# Fitting a nanobody to Palpitomonas bilix profilin

The starting design is a 116-residue nanobody (VHH) that sits against strands and a loop of its target, profilin from Palpitomonas bilix. Every effect described here is judged from a predicted complex, so structures and outcomes alike are computed, not measured.

Target sequence: MNSWKKLLVERLIEEDGAKGAVIWGLDGSVCACAGMSGSEAEFMEVDRVLEDPAEAKLRGVFLNGERFTVLSAPSGQCLKAICGDVVLTAAKSRTTIIAAMHTVSSDKLITTSGKGAEELAQELRESDC

Starting design: EVQLVESGGGLVQAGGSLGLSCSASGLTDSLKYTGWYRQAPGKQREFVARIFSGGDTNYADTVKGRFTISRDNAKNTVYLQMNSLKPEDTAVYYCSSVDEDLESYWGQGTLVTVSS

A model of the two together, with the target as the first chain:
């Protein structure tokens, strides 16, 4: 298991409860994934939203045939979006884009889902990554 | 702070209709959306419907075409009109809102029982 996969599994899946997660390099290469494929289409859509949050707030985020409504998208750094009971969180470090999906039908609050991705991205930024 | 109170639950025969209300009080001007979730005995809570402050709506696939969510801003009340009810719709229905700081609020729930 590479070090990216270990971080993803421990921090995003086990600790934070994501049903799927991916860590991309800024070029769209998949550093690690689980429960999400990290496809080119997924990367391009998440990257599009982070690059142009105003456009995404207007049109939504399209992943795997589903339209997510943007809840929060500060310029260039973070995204939170919702479709049904699935929350998409994405966060950017200097060298990565981290995305995670959570199902929020039980104890987890919809809008607090995905803090693991945000925290990991922040920790990477603090380490100049 | 926001407080939510559901009403309108009850017993209804399959094929019937029922309307639920969610009354909000407190600092309601900051709400991004209000919605409905439901939880049947022994099952996980599931999303039913949501209405955003801008008027957009989402529905779970299992209720599309049968349920309608709407809002009366003057009364700070969100409604869920449930038509063509099935025994599978039996659950406690919870109202939930999220504010602009992404804080969540939940009501106490109202029971809907659909008999066959």
């Amino acid at each position: 298991m590479n070090s990216w996969k270990k971080l993803l599994v421990e921090r995003l899946i086990e600790e934070d409860g994501a049903k799927g997660a991916v860590i991309w390099g800024l070029d769209g290469s998949v550093c690690a994934c689980a429960g999400m494929s990290g496809s080119e289409a997924e990367f391009m859509e998440v990257d599009r939203v982070l690059e142009d949050p105003a456009e995404a707030k207007l049109r939504g985020v399209f992943l795997n045939g589903e339209r997510f409504t943007v809840l929060s998208a500060p310029s260039g750094q973070c995204l939170k979006a919702i479709c049904g009971d699935v929350v998409l969180t994405a966060a950017k470090s200097r060298t990565t884009i981290i995305a995670a999906m959570h199902t929020v039908s039980s104890d987890k609050l919809i809008t607090t889902s995905g803090k693991g991705a945000e925290e990991l991205a922040q920790e990477l930024r603090e380490s100049d990554c | 702070e926001v407080q939510l109170v559901e009403s309108g639950g009850g017993l209804v025969q399959a094929g019937g209709s029922l309307g639920l209300s969610c009354s909000a009080s407190g600092l309601t001007d900051s709400l991004k959306y209000t919605g409905w979730y439901r939880q049947a005995p022994g099952k996980q809570r599931e999303f039913v419907a949501r209405i955003f402050s801008g008027g957009d709506t989402n529905y779970a696939d299992t209720v599309k075409g049968r349920f309608t969510i709407s809002r009366d801003n003057a009364k700070n009340t969100v409604y869920l009109q449930m038509n063509s009810l099935k025994p599978e719709d039996t659950a406690v229905y919870y109202c939930s809102s999220v504010d602009e700081d992404l804080e969540s609020y939940w009501g106490q729930g109202t029971l809907v029982t659909v008999s066959s």

Numbering is sequential along each chain, with no antibody scheme applied. The binder's Tyr33 (CDR1) rests on target Leu71, and Leu102 (CDR3) on target Lys80. In CDR2, Phe52 covers target Thr69 and Ile82, while Arg50 touches Ile82 and hydrogen-bonds to the target's Gly84 backbone. Framework Phe47 lies against target Gly84 and Asp85.

Replacements are always in the binder. Each variant is built on, and compared with, the best so far, called the working design.

## 1. p.Tyr33Phe

Q: What is the predicted binding consequence of p.Tyr33Phe in CDR1?

A: Greatly enhanced binding. Without its hydroxyl, the ring keeps target Leu71 and also meets Asp107 and Ile110 on a helix. Binder Tyr37 gains contact with target Ser105 and Ser106 and hydrogen-bonds to Asp107, so the benefit may come from broader seating. This becomes the working design.

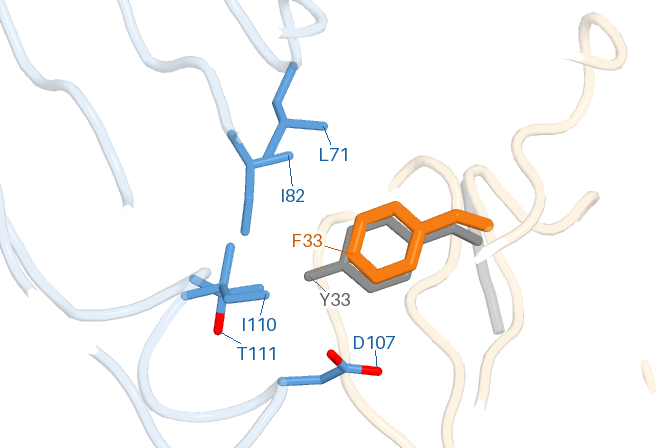
Close-up of p.Tyr33Phe, old side chain gray and new orange, with target Leu71, Ile82, Asp107, Ile110 and Thr111 in blue. These views use one predicted model apiece and draw its polar contacts as dashes; some don't hold up in repeat predictions, and the text doesn't count them.

## 2. p.Lys32Leu and p.Val98Leu

Q: Do p.Lys32Leu (CDR1) and p.Val98Leu (CDR3) weaken or strengthen predicted binding?

A: They weaken it sharply. Lys32 hydrogen-bonds to the target's Leu71 backbone, and Val98 nestles against target Asp107 and Thr111. With both replaced, no reliable pose emerges, leaving new contacts unknown. The Phe33 design stays.

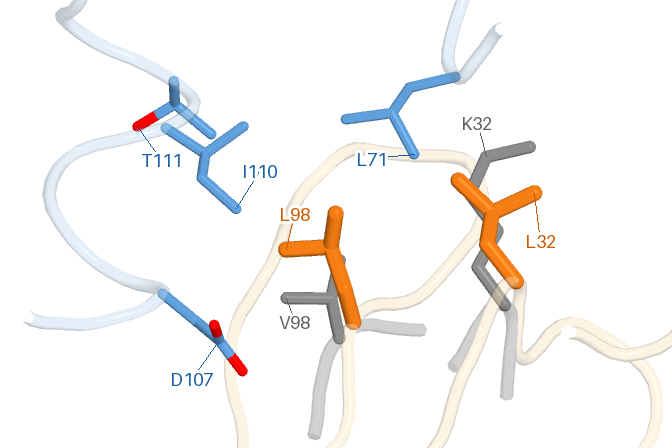
p.Lys32Leu and p.Val98Leu with target Leu71, Asp107, Ile110 and Thr111.

## 3. p.Phe33Met and p.Arg50Tyr

Q: If we make p.Phe33Met and p.Arg50Tyr, do we lose predicted affinity?

A: Yes, it falls steeply, and the pose becomes uncertain. In the working design, Arg50 bridges the target's Gly84 backbone and negatively charged Asp107. Tyrosine cannot form that salt bridge, and methionine lacks Phe33's flat ring. Either could be responsible.

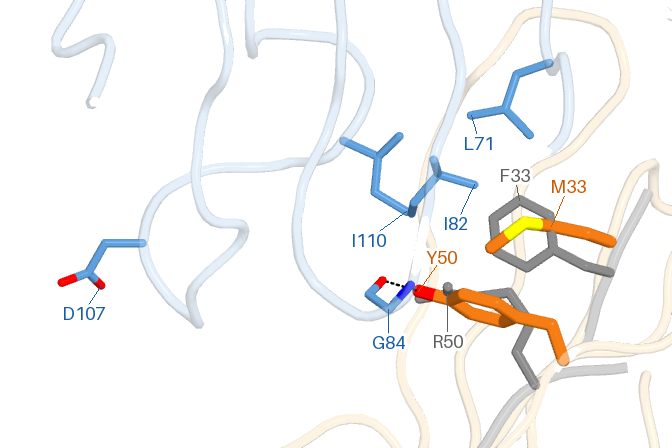
p.Phe33Met and p.Arg50Tyr with target Leu71, Ile82, Gly84, Asp107 and Ile110.

## 4. p.Phe33Arg and p.Ser97Asn

Q: Do p.Phe33Arg and p.Ser97Asn (CDR3) reduce predicted affinity?

A: Yes, it seems to decrease greatly. Ser97's backbone hydrogen-bonds to target Asp107, and Phe33 touches hydrophobic Leu71 and Ile110, which may suit a charge poorly. The variant has no dependable pose, and the two effects are not separated.

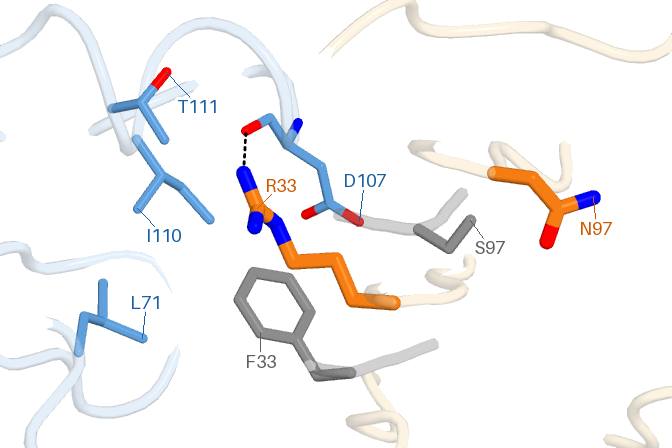
p.Phe33Arg and p.Ser97Asn with target Leu71, Asp107, Ile110 and Thr111.

## 5. p.Arg50Asn and p.Val98Pro

Q: If you tried p.Arg50Asn with p.Val98Pro, what would you anticipate?

A: A large predicted decline, with no settled placement. Asparagine lacks the charge and reach Arg50 offers target Asp107, while proline could bend CDR3 where Val98 meets the same helix.

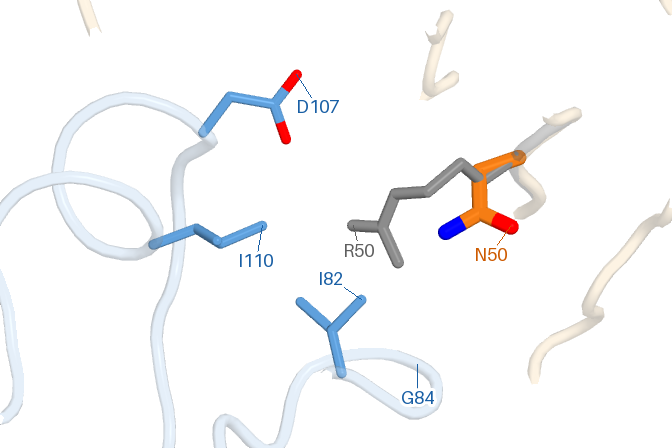
p.Arg50Asn, laid onto the earlier design's pose, with target Ile82, Gly84, Asp107 and Ile110.

## 6. p.Phe52Ser and p.Ser97Gly

Q: Would ordering p.Phe52Ser with p.Ser97Gly give me a better binder?

A: No, a much worse one is predicted, and its orientation is unresolved. Serine is probably too small to cover target Thr69 and Ile82 as Phe52 does. Glycine may also loosen the backbone that bonds to target Asp107.

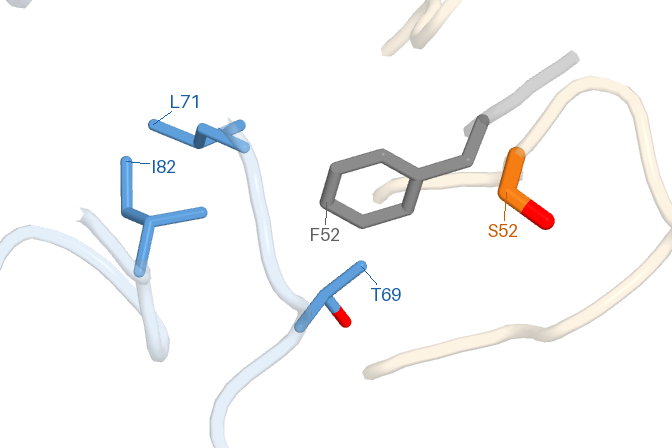
p.Phe52Ser with target Thr69, Leu71 and Ile82.

## 7. p.Asn58Leu and p.Ser96His

Q: What is the computed consequence of p.Asn58Leu (CDR2) with p.Ser96His (CDR3)?

A: Greatly reduced binding, without a trustworthy pose. Asn58 touches target Gly84 and hydrogen-bonds to its backbone, which leucine's side chain cannot do. Ser96 hydrogen-bonds to target Asp107, where histidine may be too bulky.

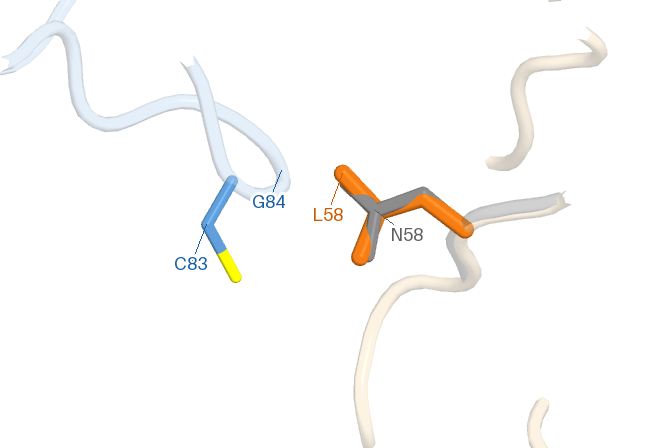
p.Asn58Leu, laid onto the earlier design's pose, with target Cys83 and Gly84.

## 8. p.Lys32Leu

Q: Does p.Lys32Leu alone weaken or strengthen predicted binding?

A: It weakens it severely, enough to leave the pose in doubt. Leucine has no amino group to offer the target's Leu71 backbone, suggesting that Lys32's hydrogen bond helps anchor CDR1.

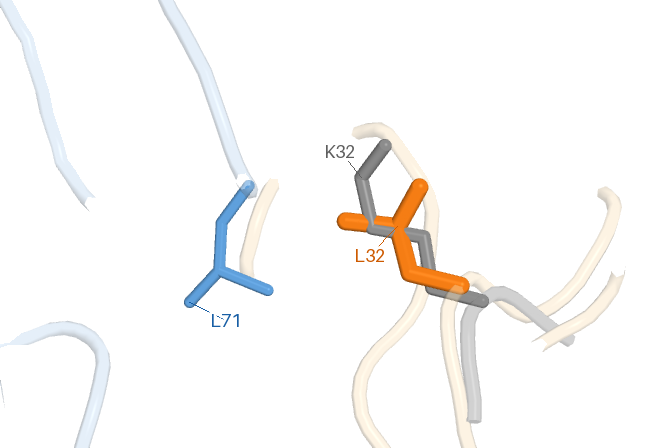
p.Lys32Leu beside target Leu71.

## 9. p.Val98Leu

Q: If we make only p.Val98Leu, do we lose predicted affinity?

A: Yes, it falls sharply, with no convincing pose. Both side chains are hydrophobic, so valine's compact shape probably matters against target Asp107 and Thr111. Each replacement in variant 2 is thus damaging by itself.

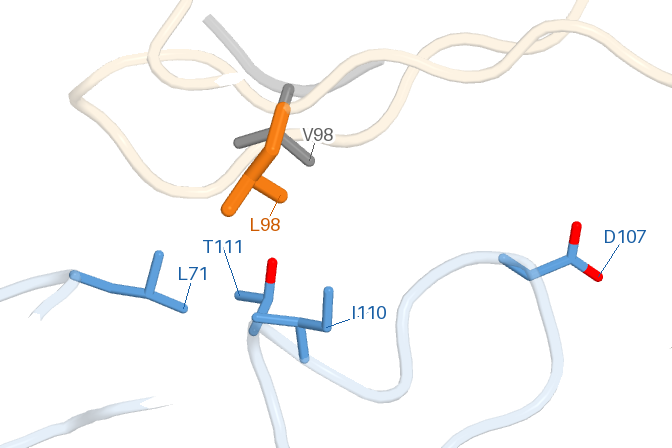
p.Val98Leu with target Leu71, Asp107, Ile110 and Thr111.

## 10. p.Ser96Asn and p.Ser104Tyr

Q: Do p.Ser96Asn and p.Ser104Tyr, both in CDR3, reduce predicted affinity?

A: Yes, it seems to drop greatly, and placement is unclear. Ser96 hydrogen-bonds to target Asp107, and Ser104 rests against it. Either larger side chain might crowd this spot.

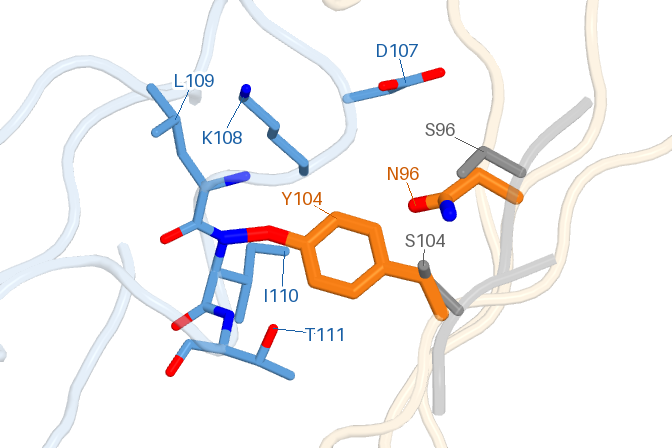
p.Ser96Asn and p.Ser104Tyr with target Asp107, Lys108, Leu109, Ile110 and Thr111.

## 11. p.Ser97Asn

Q: If you tried p.Ser97Asn alone, what would you anticipate?

A: A steep predicted decline, with no reliable pose. Ser97 reaches target Asp107 through its backbone, which asparagine retains, so the contacts do not explain this. The replacement could account for variant 4 unaided.

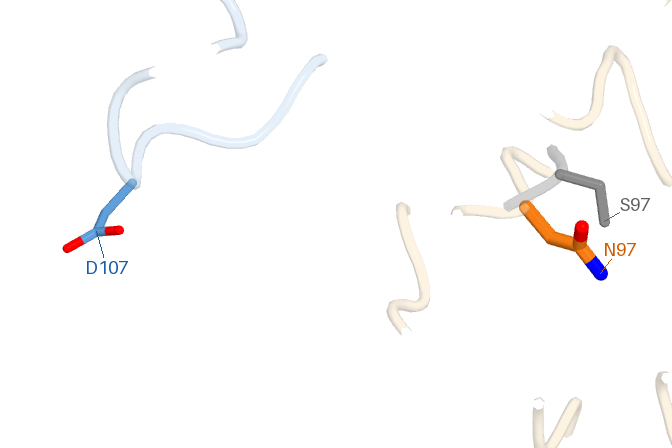
p.Ser97Asn beside target Asp107.

## 12. p.Val98Tyr

Q: Would ordering p.Val98Tyr give me a better binder?

A: No, a far worse one is expected, with its position undetermined. As with leucine, the inference is that a larger side chain cannot take valine's place against target Asp107 and Thr111.

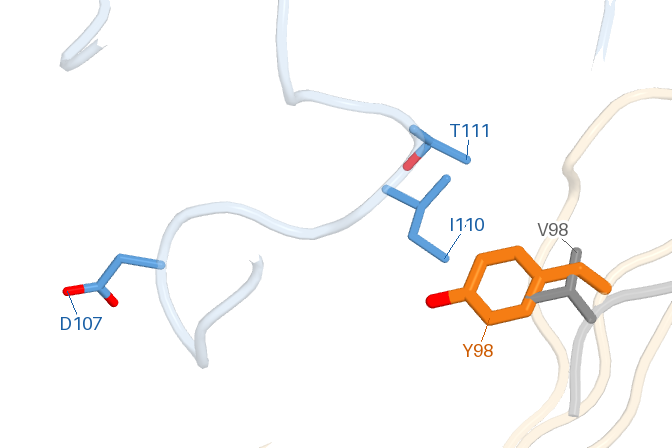
p.Val98Tyr with target Asp107, Ile110 and Thr111.

## 13. p.Asn58Tyr and p.Ser96Gly

Q: What is the modelled consequence of p.Asn58Tyr with p.Ser96Gly?

A: Greatly reduced binding and an uncertain pose. Glycine removes the hydroxyl Ser96 offers target Asp107, and tyrosine may be too long to reproduce Asn58's bond to target Gly84. Neither replacement is isolated.

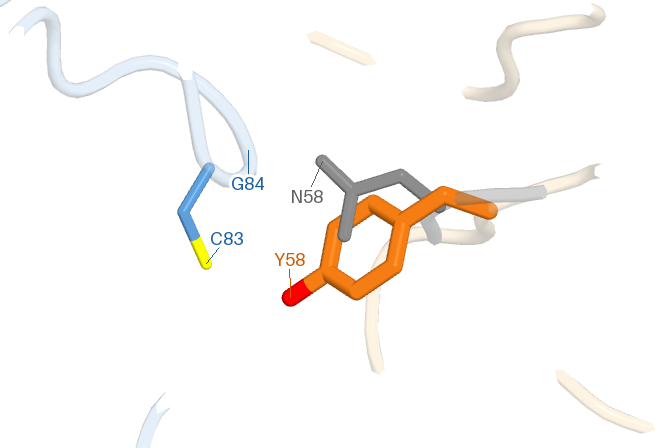
p.Asn58Tyr with target Cys83 and Gly84.

## 14. p.Asn58His and p.Val98Lys

Q: Do p.Asn58His and p.Val98Lys weaken or strengthen predicted binding?

A: They weaken it greatly, yielding no dependable placement. Histidine could in principle hydrogen-bond to target Gly84, and lysine could pair with target Asp107. However, both outsize the residues they replace, so fit may outweigh compatible chemistry.

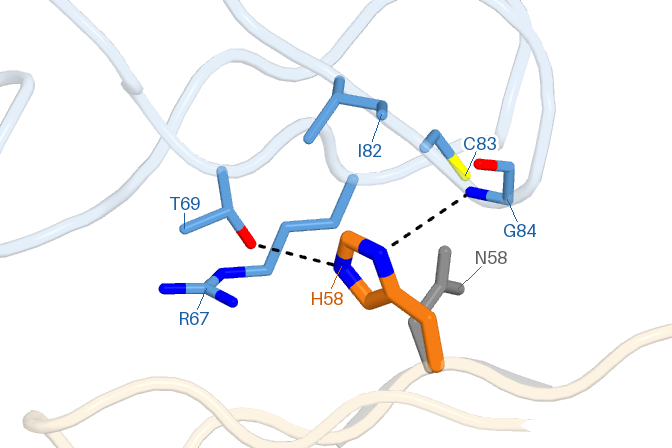
p.Asn58His with target Arg67, Thr69, Ile82, Cys83 and Gly84.

## 15. p.Phe33Lys and p.Val98Ala

Q: If we make p.Phe33Lys and p.Val98Ala, do we lose predicted affinity?

A: Yes, it falls heavily, and the pose is unresolved. Lysine puts a charge where the ring meets target Leu71 and Ile110, while alanine may underfill valine's space beside target Asp107 and Thr111. The cause could be either or both.

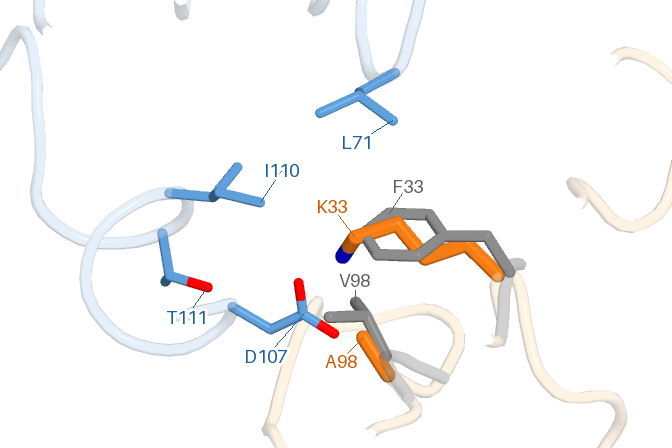
p.Phe33Lys and p.Val98Ala with target Leu71, Asp107, Ile110 and Thr111.

## 16. p.Phe33Leu

Q: Does p.Phe33Leu reduce predicted affinity?

A: Yes, it seems to decrease sharply, with no credible pose. Hydrophobicity alone appears insufficient: spanning target Leu71 and the Asp107 helix probably takes a broad aromatic ring.

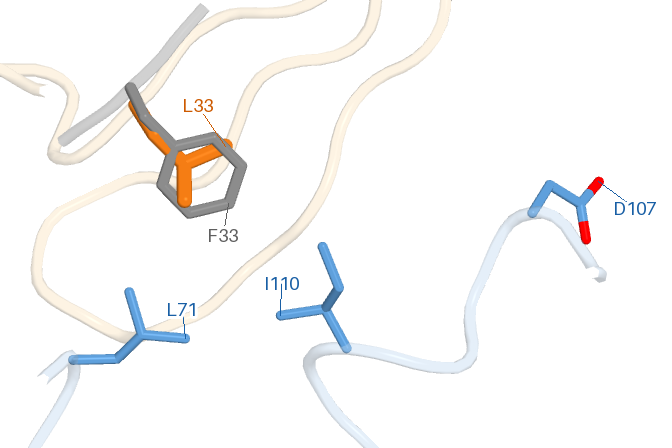
p.Phe33Leu with target Leu71, Asp107 and Ile110.

## 17. p.Arg50Ile and p.Ser96Pro

Q: If you tried p.Arg50Ile with p.Ser96Pro, what would you anticipate?

A: A large predicted decline, with placement in doubt. Together they remove a salt bridge partner and a hydrogen bond donor for target Asp107, and proline may distort the backbone. The Phe33 design remains the working design.

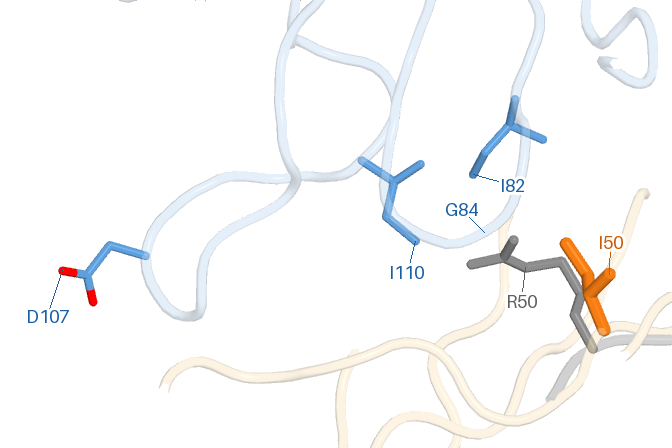
p.Arg50Ile with target Ile82, Gly84, Asp107 and Ile110.

## 18. p.Phe33Tyr and p.Ser104Pro

Q: Would ordering p.Phe33Tyr with p.Ser104Pro give me a better binder?

A: Yes, a much better one is predicted. Tyr33 keeps target Leu71 and Asp107, gives up Ile110 and adds a hydrogen bond to Asp107. Pro104 touches target Lys108 as well as Asp107.

Elsewhere, binder Gln44, Leu102 and Trp106 gain contact with target Ser105, Leu71 and Lys108, respectively. Ser97 loses its backbone bond to Asp107, and Val98 leaves target Thr111. Proline may stiffen CDR3 in a shape that suits the helix, though this comparison cannot divide credit between the replacements. Both are kept.

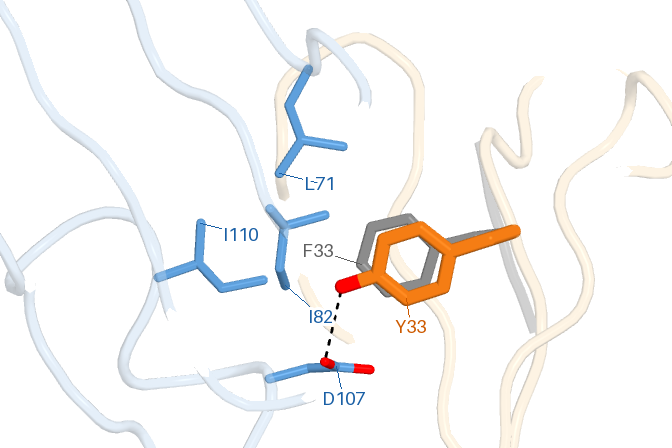
p.Phe33Tyr with target Leu71, Ile82, Asp107 and Ile110.

## The resulting design

Variant 18 is the best overall, with a confidently modelled interface and far stronger predicted binding than the start. Because Tyr33 is restored, that net gain belongs to p.Ser104Pro alone.

Final design: EVQLVESGGGLVQAGGSLGLSCSASGLTDSLKYTGWYRQAPGKQREFVARIFSGGDTNYADTVKGRFTISRDNAKNTVYLQMNSLKPEDTAVYYCSSVDEDLEPYWGQGTLVTVSS

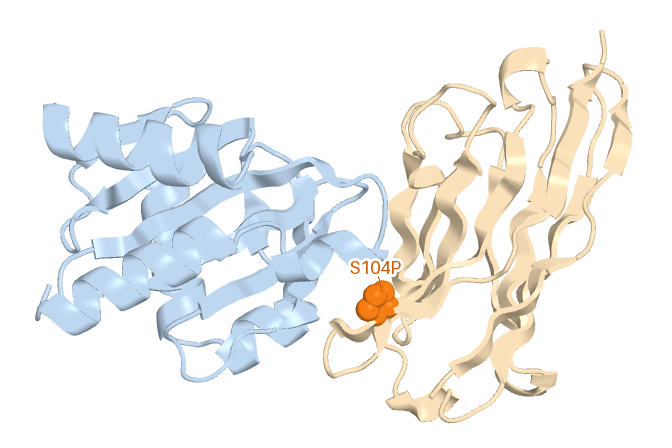
The whole final complex, target pale blue and binder pale orange, with the side chain that differs from the start as orange spheres.

## What this target wants

The predictions favor surrounding target Asp107 with polar partners: a salt bridge from binder Arg50 and hydrogen bonds from Tyr33, Tyr37 and Ser96. Compact Val98 and Pro104 fit against the same residue, with Pro104 and Trp106 also covering target Lys108.

Along the target's strands, they favor an aromatic ring at binder position 33 over Leu71, with tyrosine doing best alongside Pro104, and Phe52 over Thr69 and Ile82. Binder Lys32 bonds to the Leu71 backbone, Arg50 and Asn58 bond to the target's Gly84 backbone, and Asp56 pairs with target Arg67.

The clearest things to avoid, each tested alone, are leucine at binder positions 32 or 33, asparagine at 97, and leucine or tyrosine at 98. Replacements at 50, 52, 58 and 96 fare poorly only in pairs here, so the case for keeping those residues is less direct.